The starting design is a helical minibinder of 66 residues, modelled against a restriction endonuclease type IV Mrr domain-containing protein from Methanohalobium evestigatum.

Target sequence: MNITHQNFESMLWKELLQEVENYYKNRGYHVQRIPGIDTGADLLATLEGVEKVSIKICSREFASVSTVHEVSSAKIYYRCDRAEIINTEPFSKEVELLADVIDVKLINRNELGNIVEKY

Starting design: SSPRERRRRNWHKMESIIDEMQKNGASKKDIDLAKEYRNEIVKANRAGDYERVFKLFMEFFARFLN

Structure prediction before any mutation:
């Protein structure tokens, strides 16, 4: 059993979640943590009078075609202007093609820069 | 387009410029000033002062967009 590996993945996910929350808060957004399993998004980021964003946080192999559909559904449910997935790794070509078609922004951690330094 | 959508477009344009400044190694002084504009825009937006929001965006673009 690889308990250490799964604990490490859970820690990476939690760290990325916090980093993304701080990223948006530092830019003036109100950020809500939401239960992603039933809704398809982990965070909602709102800049009042400007936009609302549904956000799914993934680590490594968990960003899939299903993830793209789920965050797009969360965008509709929460009446957001856009949806995005943030992953610790690059995305597969299959995920990239679908996300482009249905207008889901894909961001790997490198593209956000070092958001921890803003906290 | 609506005022809200215009603010959204300006917001994203400003963010893109700040991101490019950081990637291209702009001075800390210039990056700090750009972020101060962002902070002031957030404050004005929270106050619902959309005339000031617009003016701050135009000043930002005049200073940092080439």
């Amino acid at each position: 059993m690889n308990i250490t590996h799964q604990n490490f993945e859970s820690m990476l996910w939690k760290e990325l979640l916090q980093e993304v929350e701080n990223y948006y808060k530092n830019r003036g957004y109100h950020v809500q943590r939401i239960p992603g399993i039933d809704t398809g998004a982990d965070l909602l980021a709102t800049l009042e009078g400007v936009e609302k964003v549904s956000i799914k946080i993934c680590s490594r192999e968990f960003a899939s075609v299903s993830t793209v559909h789920e965050v797009s559904s969360a965008k509709i449910y929460y009446r957001c202007d856009r949806a995005e997935i943030i992953n610790t790794e690059p995305f597969s070509k299959e995920v990239e093609l679908l996300a482009d078609v249905i207008d889901v922004k894909l961001i790997n951690r490198n593209e956000l820069g070092n958001i921890v330094e803003k906290y | 387009s609506s005022p809200r959508e215009r603010r959204r477009r300006n917001w994203h344009k400003m963010e893109s410029i700040i991101d490019e400044m950081q990637k291209n190694g702009a001075s800390k002084k210039d990056i700090d000033l750009a972020k101060e504009y962002r902070n002031e825009i957030v404050k004005a937006n929270r106050a619902g002062d959309y005339e000031r929001v617009f003016k701050l965006f135009m000043e930002f673009f005049a200073r940092f967009l080439n």

The structures and binding effects described here may be plausible, but all are computed and none is measured.

The binder's first helix lies along the target's strands and turn from Leu47 to Glu51. On that helix, Trp11 rests against target Arg27, Tyr29, Leu47 and Val50, while Arg4, Arg8 and Glu15 form salt bridges with target Asp81, Glu51 and Arg27, respectively. The second helix meets target Gly28 and Glu48. Each mutant is made from, and compared with, the best design so far, called the parent sequence.

Binder Ser2, in a loop, has no steady target contact, and Lys35, in the second helix, only grazes target Lys118. Is S2T+K35L expected to increase affinity?

Yes, an increase is expected, and this mutant becomes the parent sequence. Neither Thr2 nor Leu35 steadily touches the target, so the contacts do not explain the gain.

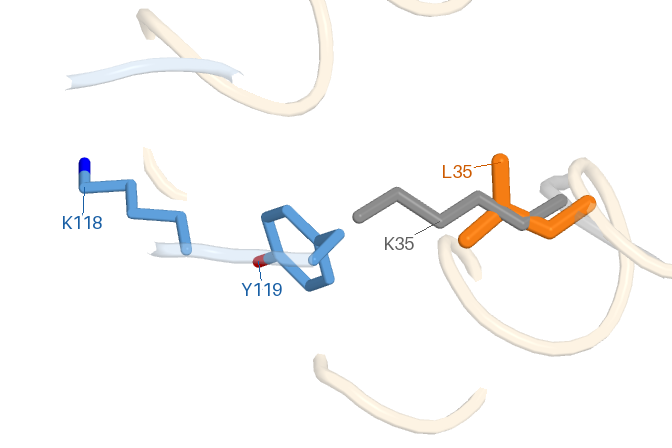
K35L near target Lys118 and Tyr119, with the old side chain gray, the new one orange and target residues blue. Only one of the repeated predictions is pictured each time, with dashes for its possible hydrogen bonds; the text follows the consensus of the predictions, so the two can differ.

In the second helix, Val42 rests on target Gly28, and Arg46 hydrogen-bonds to that glycine's backbone. Is the binder worse after V42H+R46Q?

Yes, it is predicted to bind far worse, and the parent sequence stays. The mutant cannot be placed reliably on the target. Histidine may be too bulky beside Gly28, or glutamine too short to reach it.

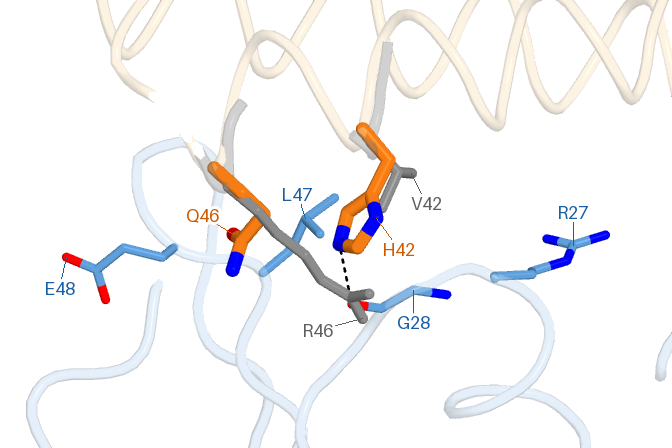
V42H+R46Q beside target Arg27, Gly28, Leu47 and Glu48.

In the first helix, Arg7 hydrogen-bonds to the backbone of target Gly49, while Trp11 bonds to target Tyr29 and nestles against it, Leu47 and Val50. Is binding worse or better with R7L+W11Y?

Far worse, by prediction, so the pair is dropped. No dependable bound arrangement emerges. Leucine's side chain cannot hydrogen-bond, and tyrosine may cover the hydrophobic patch less fully, so either could be responsible.

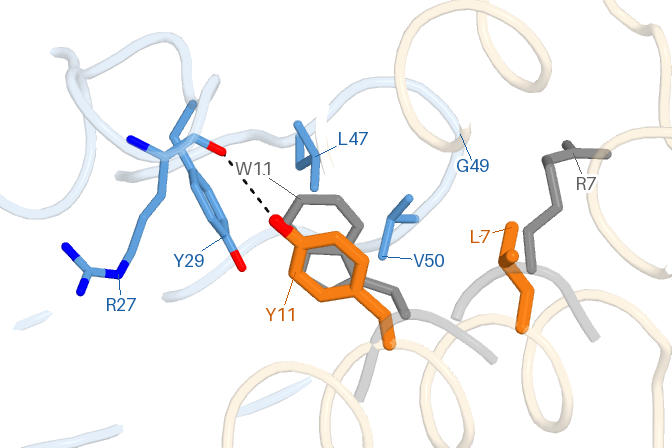
R7L+W11Y with target Arg27, Tyr29, Leu47, Gly49 and Val50.

Asn45, in the second helix, hydrogen-bonds to the backbone of target Glu48. Does the N45L mutant retain less affinity than the parent sequence?

No, it is predicted to hold more, and N45L is carried forward. Leu45 lies against target Leu47 and Val50, which binder Trp11 also touches. Extending this hydrophobic cluster probably outweighs losing the hydrogen bond, along with the packing of binder Arg4 on target Gly49 and binder His12 on target Arg82.

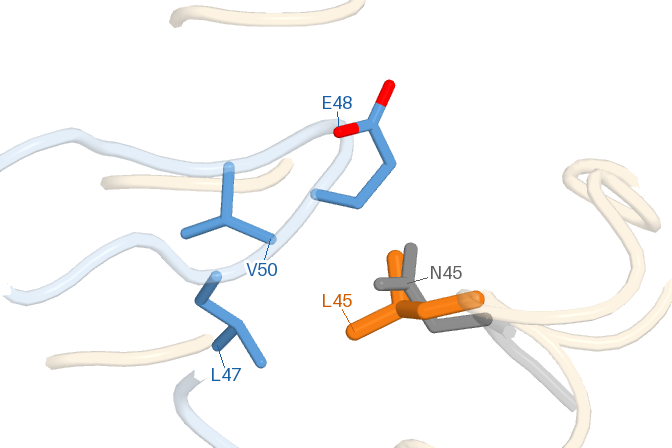
N45L beside target Leu47, Glu48 and Val50.

His12, in the first helix, touches and hydrogen-bonds to target Glu51, and binder Arg46 bonds to the backbone of target Gly28. If H12Q+R46A were the only difference from the parent sequence, would binding remain the same?

No, it would be expected to decrease, and the pair is left behind. Gln12 only brushes Glu51, and Ala46 has no steady contact. The lost hydrogen bonds are the likely cost, though their shares cannot be separated.

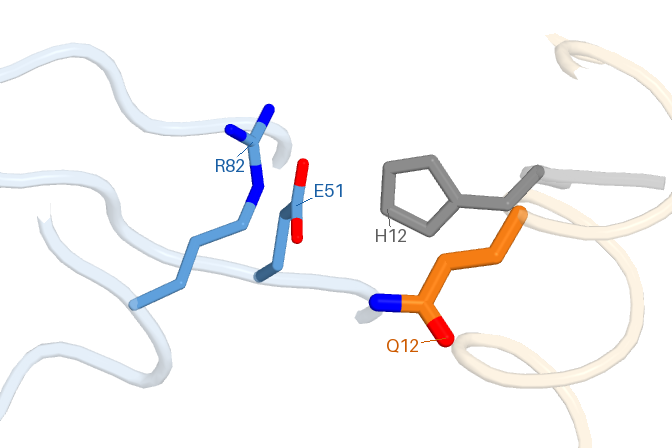
H12Q with target Glu51 and Arg82.

Ser16 sits in the first helix with no lasting target contact. Is S16D expected to increase affinity?

No; essentially no change is expected, and Ser16 stays. Aspartate finds no partner either, which probably explains why its charge is tolerated.

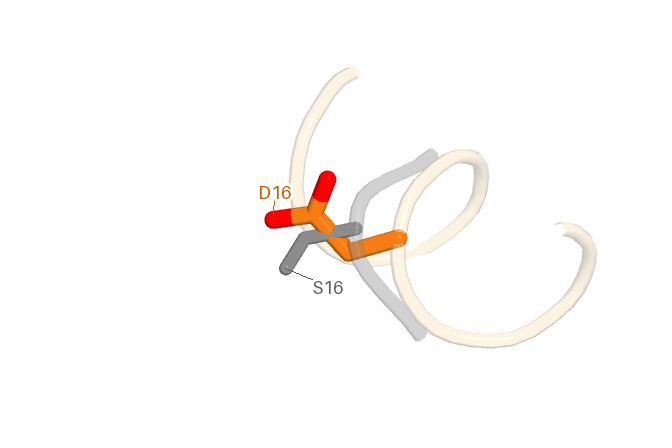
S16D, with no target residue close enough to draw.

Binder Arg7 still hydrogen-bonds to the backbone of target Gly49. Is the binder worse after R7H than the parent sequence is?

Yes, its modelled binding is worse, so arginine is kept. His7 merely skims target Gly49 and Val50. Binder Arg4 gains packing on Gly49, while binder Arg8 loses its packing on target Asp81. Histidine seems to lack the reach for the backbone bond.

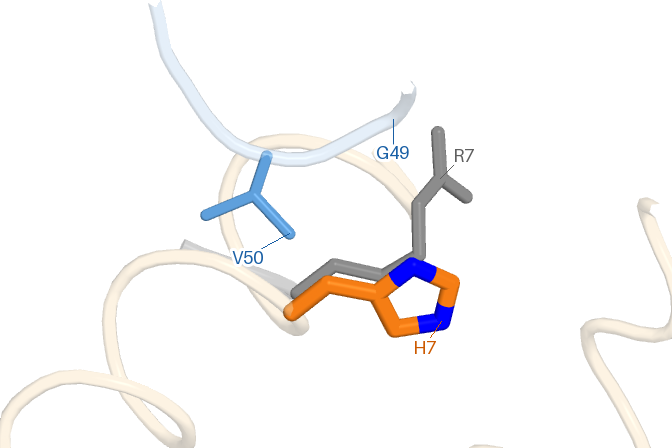
R7H beside target Gly49 and Val50.

Glu15, in the first helix, forms a salt bridge with target Arg27. Is binding worse or better with E15K?

Neither; predicted binding is about unchanged, and the parent sequence stands. Lys15 loses the bridge and lies near the like charge of target Lys105, while binder Trp11 gains contact with Arg27. The bridge may be worth little, as is common for charge pairs exposed to water, or the new packing may compensate.

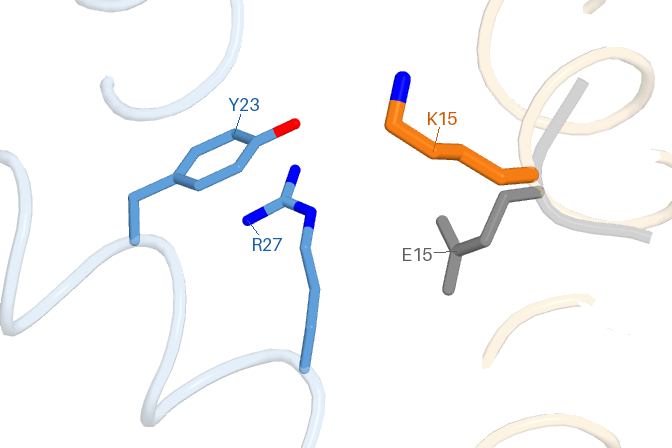
E15K with target Tyr23 and Arg27.

Neither Thr2, in the binder's opening loop, nor Glu40, in its second helix, steadily touches the target. Does the T2S+E40K mutant retain less affinity?

No, it is computed to retain about the same, and it is not adopted. Ser2 and Lys40 also stay clear of the target, a likely reason for the indifference. Binder Arg38 gains packing against target Arg27 without evident benefit.

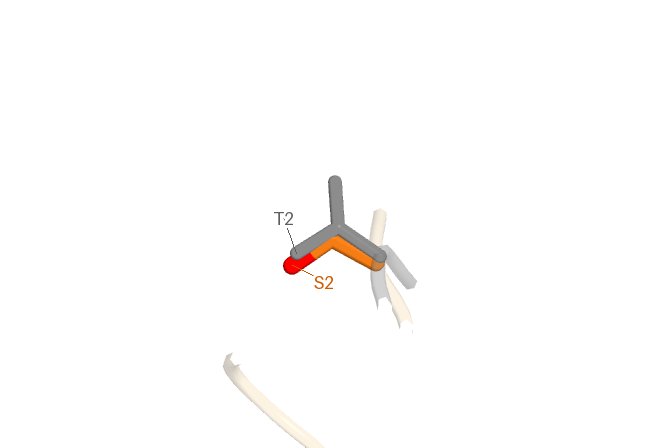
T2S, with no target residue near enough to show.

Binder Trp11 covers target Tyr29, Leu47 and Val50 and hydrogen-bonds to the tyrosine, while binder Arg46 bonds to the backbone of target Gly28. With W11Q+R46T as the only difference, would binding remain the same?

No, a large decrease is predicted, and both mutations are discarded. The mutant's position on the target is uncertain. Losing the broad aromatic ring plausibly breaks up the hydrophobic cluster, but the shorter side chain at 46 may contribute too.

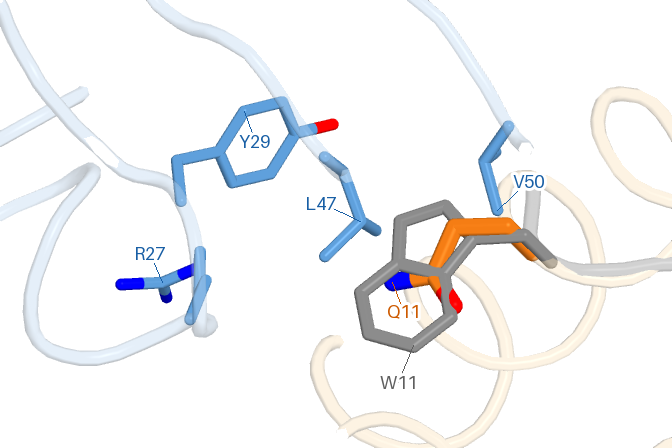
W11Q among target Arg27, Tyr29, Leu47 and Val50.

Binder Glu15 pairs with target Arg27, while Asn39, in the second helix, has no steady target partner. Is E15M+N39Q expected to increase affinity?

Yes, an increase is expected, and this becomes the parent sequence. Met15 lies against Arg27, and Gln39 makes no lasting contact. Flexible methionine may suit the hydrocarbon part of the arginine, but neither mutation can be credited alone.

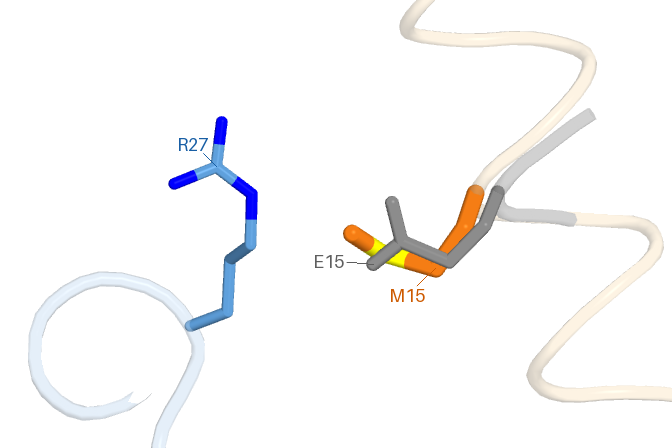
E15M beside target Arg27.

Binder Met15 now leans on target Arg27. Is the binder worse after M15A?

No, it is predicted to bind about the same, and the parent sequence keeps Met15. Ala15 has no steady contact, while binder Gln22 gains packing and a hydrogen bond with target Tyr119. Either the methionine contact adds little, or these new contacts offset its loss.

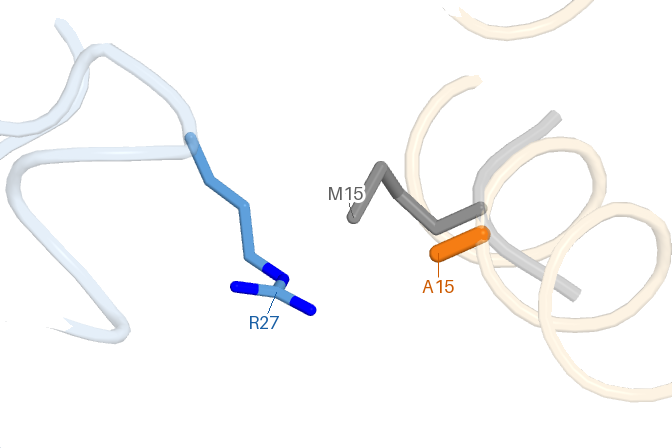
M15A beside target Arg27.

Arg4, in the first helix, touches target Val50 and forms a salt bridge with target Asp81. Arg38, in the second, lies against target Arg27 despite their like charges. Is binding worse or better with R4Q+R38E?

Much worse, according to the prediction, and the pair is not kept. Gln4 touches target Gly49 and Val50 and bonds to the latter's backbone, and Glu38 forms a salt bridge with Arg27. These contacts look favorable and do not readily explain the drop. The lost bridge to Asp81 is one possible cause.

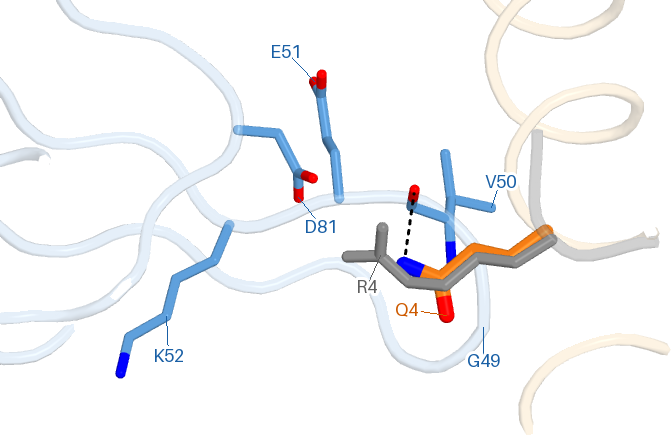
R4Q with target Gly49, Val50, Glu51, Lys52 and Asp81.

Arg8, in the first helix, lies across target Val50, Glu51 and Asp81, forming a salt bridge with Glu51 close to target Arg82. Binder Leu45 covers target Leu47 and Val50. Does the R8Y+L45R mutant retain less affinity?

Yes, it is predicted to retain far less, and the parent sequence stays. No trustworthy placement is found. Tyrosine cannot supply the salt bridge, and arginine would bring charge onto a hydrophobic patch, so both may hurt.

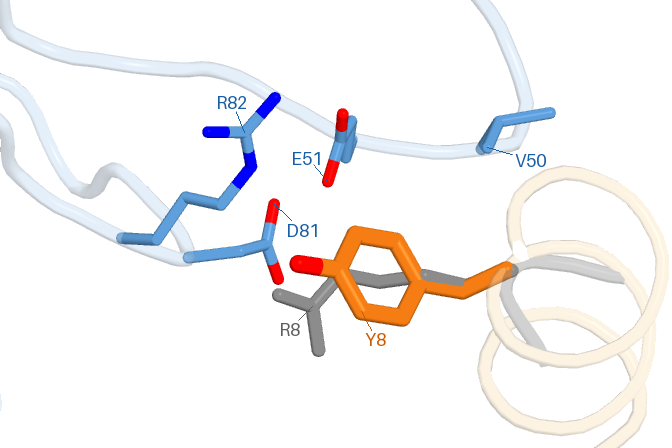
R8Y laid onto the parent sequence's pose, with target Val50, Glu51, Asp81 and Arg82.

If the same Arg8, paired with target Glu51, and the same Leu45, against target Leu47 and Val50, were instead changed by R8N+L45Y, would binding remain the same?

No, it would be expected to fall sharply, and this pair is dropped too. Its contacts cannot be modelled with confidence. Asparagine is short and uncharged, and tyrosine may be too large or polar for the leucine's place, but neither effect is isolated.

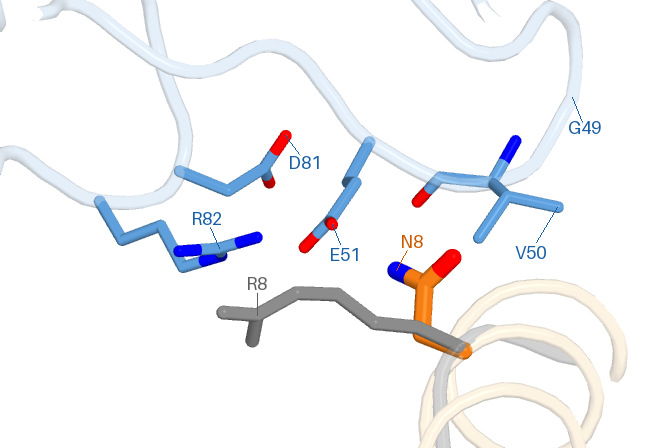
R8N laid onto the parent sequence's pose, with target Gly49, Val50, Glu51, Asp81 and Arg82.

Binder Met15 still rests against target Arg27. Is M15Y expected to increase affinity?

No; a large decrease is expected, and methionine stays. Tyr15 also touches Arg27, and the charge of binder Arg38 no longer lies close to that residue, so the contacts offer no clear explanation. Since glutamate, lysine, methionine and alanine are all tolerated here, a rigid, bulky ring may disturb the fit.

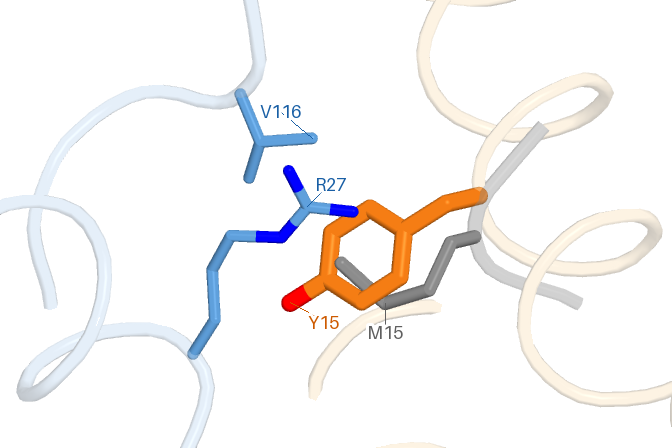
M15Y with target Arg27 and Val116.

Which design is best overall?

It carries S2T+E15M+K35L+N39Q+N45L and is predicted to bind far better than the start. Its interface is modelled with confidence and includes Tyr50, in the binder's third helix, against target Gly49.

Final design: STPRERRRRNWHKMMSIIDEMQKNGASKKDIDLALEYRQEIVKALRAGDYERVFKLFMEFFARFLN

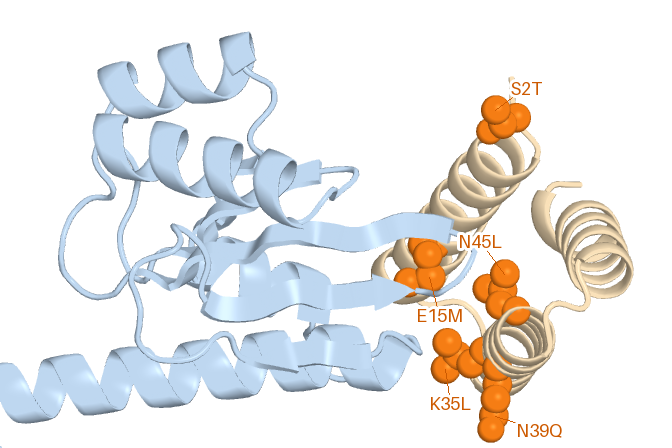
The whole final complex, with the target pale blue, the binder pale orange and the side chains that differ from the start as orange spheres.

What does this target want from a binder?

The predictions favor a hydrophobic center, with binder Trp11 on target Tyr29, Leu47 and Val50, and Leu45 sharing the last two. N45L is the only gain traced to a single mutation. Around that center they favor long, positive side chains: Arg7 for the target's Gly49 backbone, and Arg4 and Arg8 for its Asp81 and Glu51. They also favor keeping His12 as a hydrogen-bond partner for target Glu51, and compact Val42 and long Arg46 at target Gly28. Apart from Arg7 and Leu45, support for these residues comes from paired mutations.

Binder position 15 accepts small or flexible side chains, and positions 2, 16 and 40 tolerate the changes tried. The predictions argue against tyrosine at 15, histidine at 7, and combinations that replace Trp11 or Leu45 or strip away the surrounding arginines, even when a new salt bridge appears in return.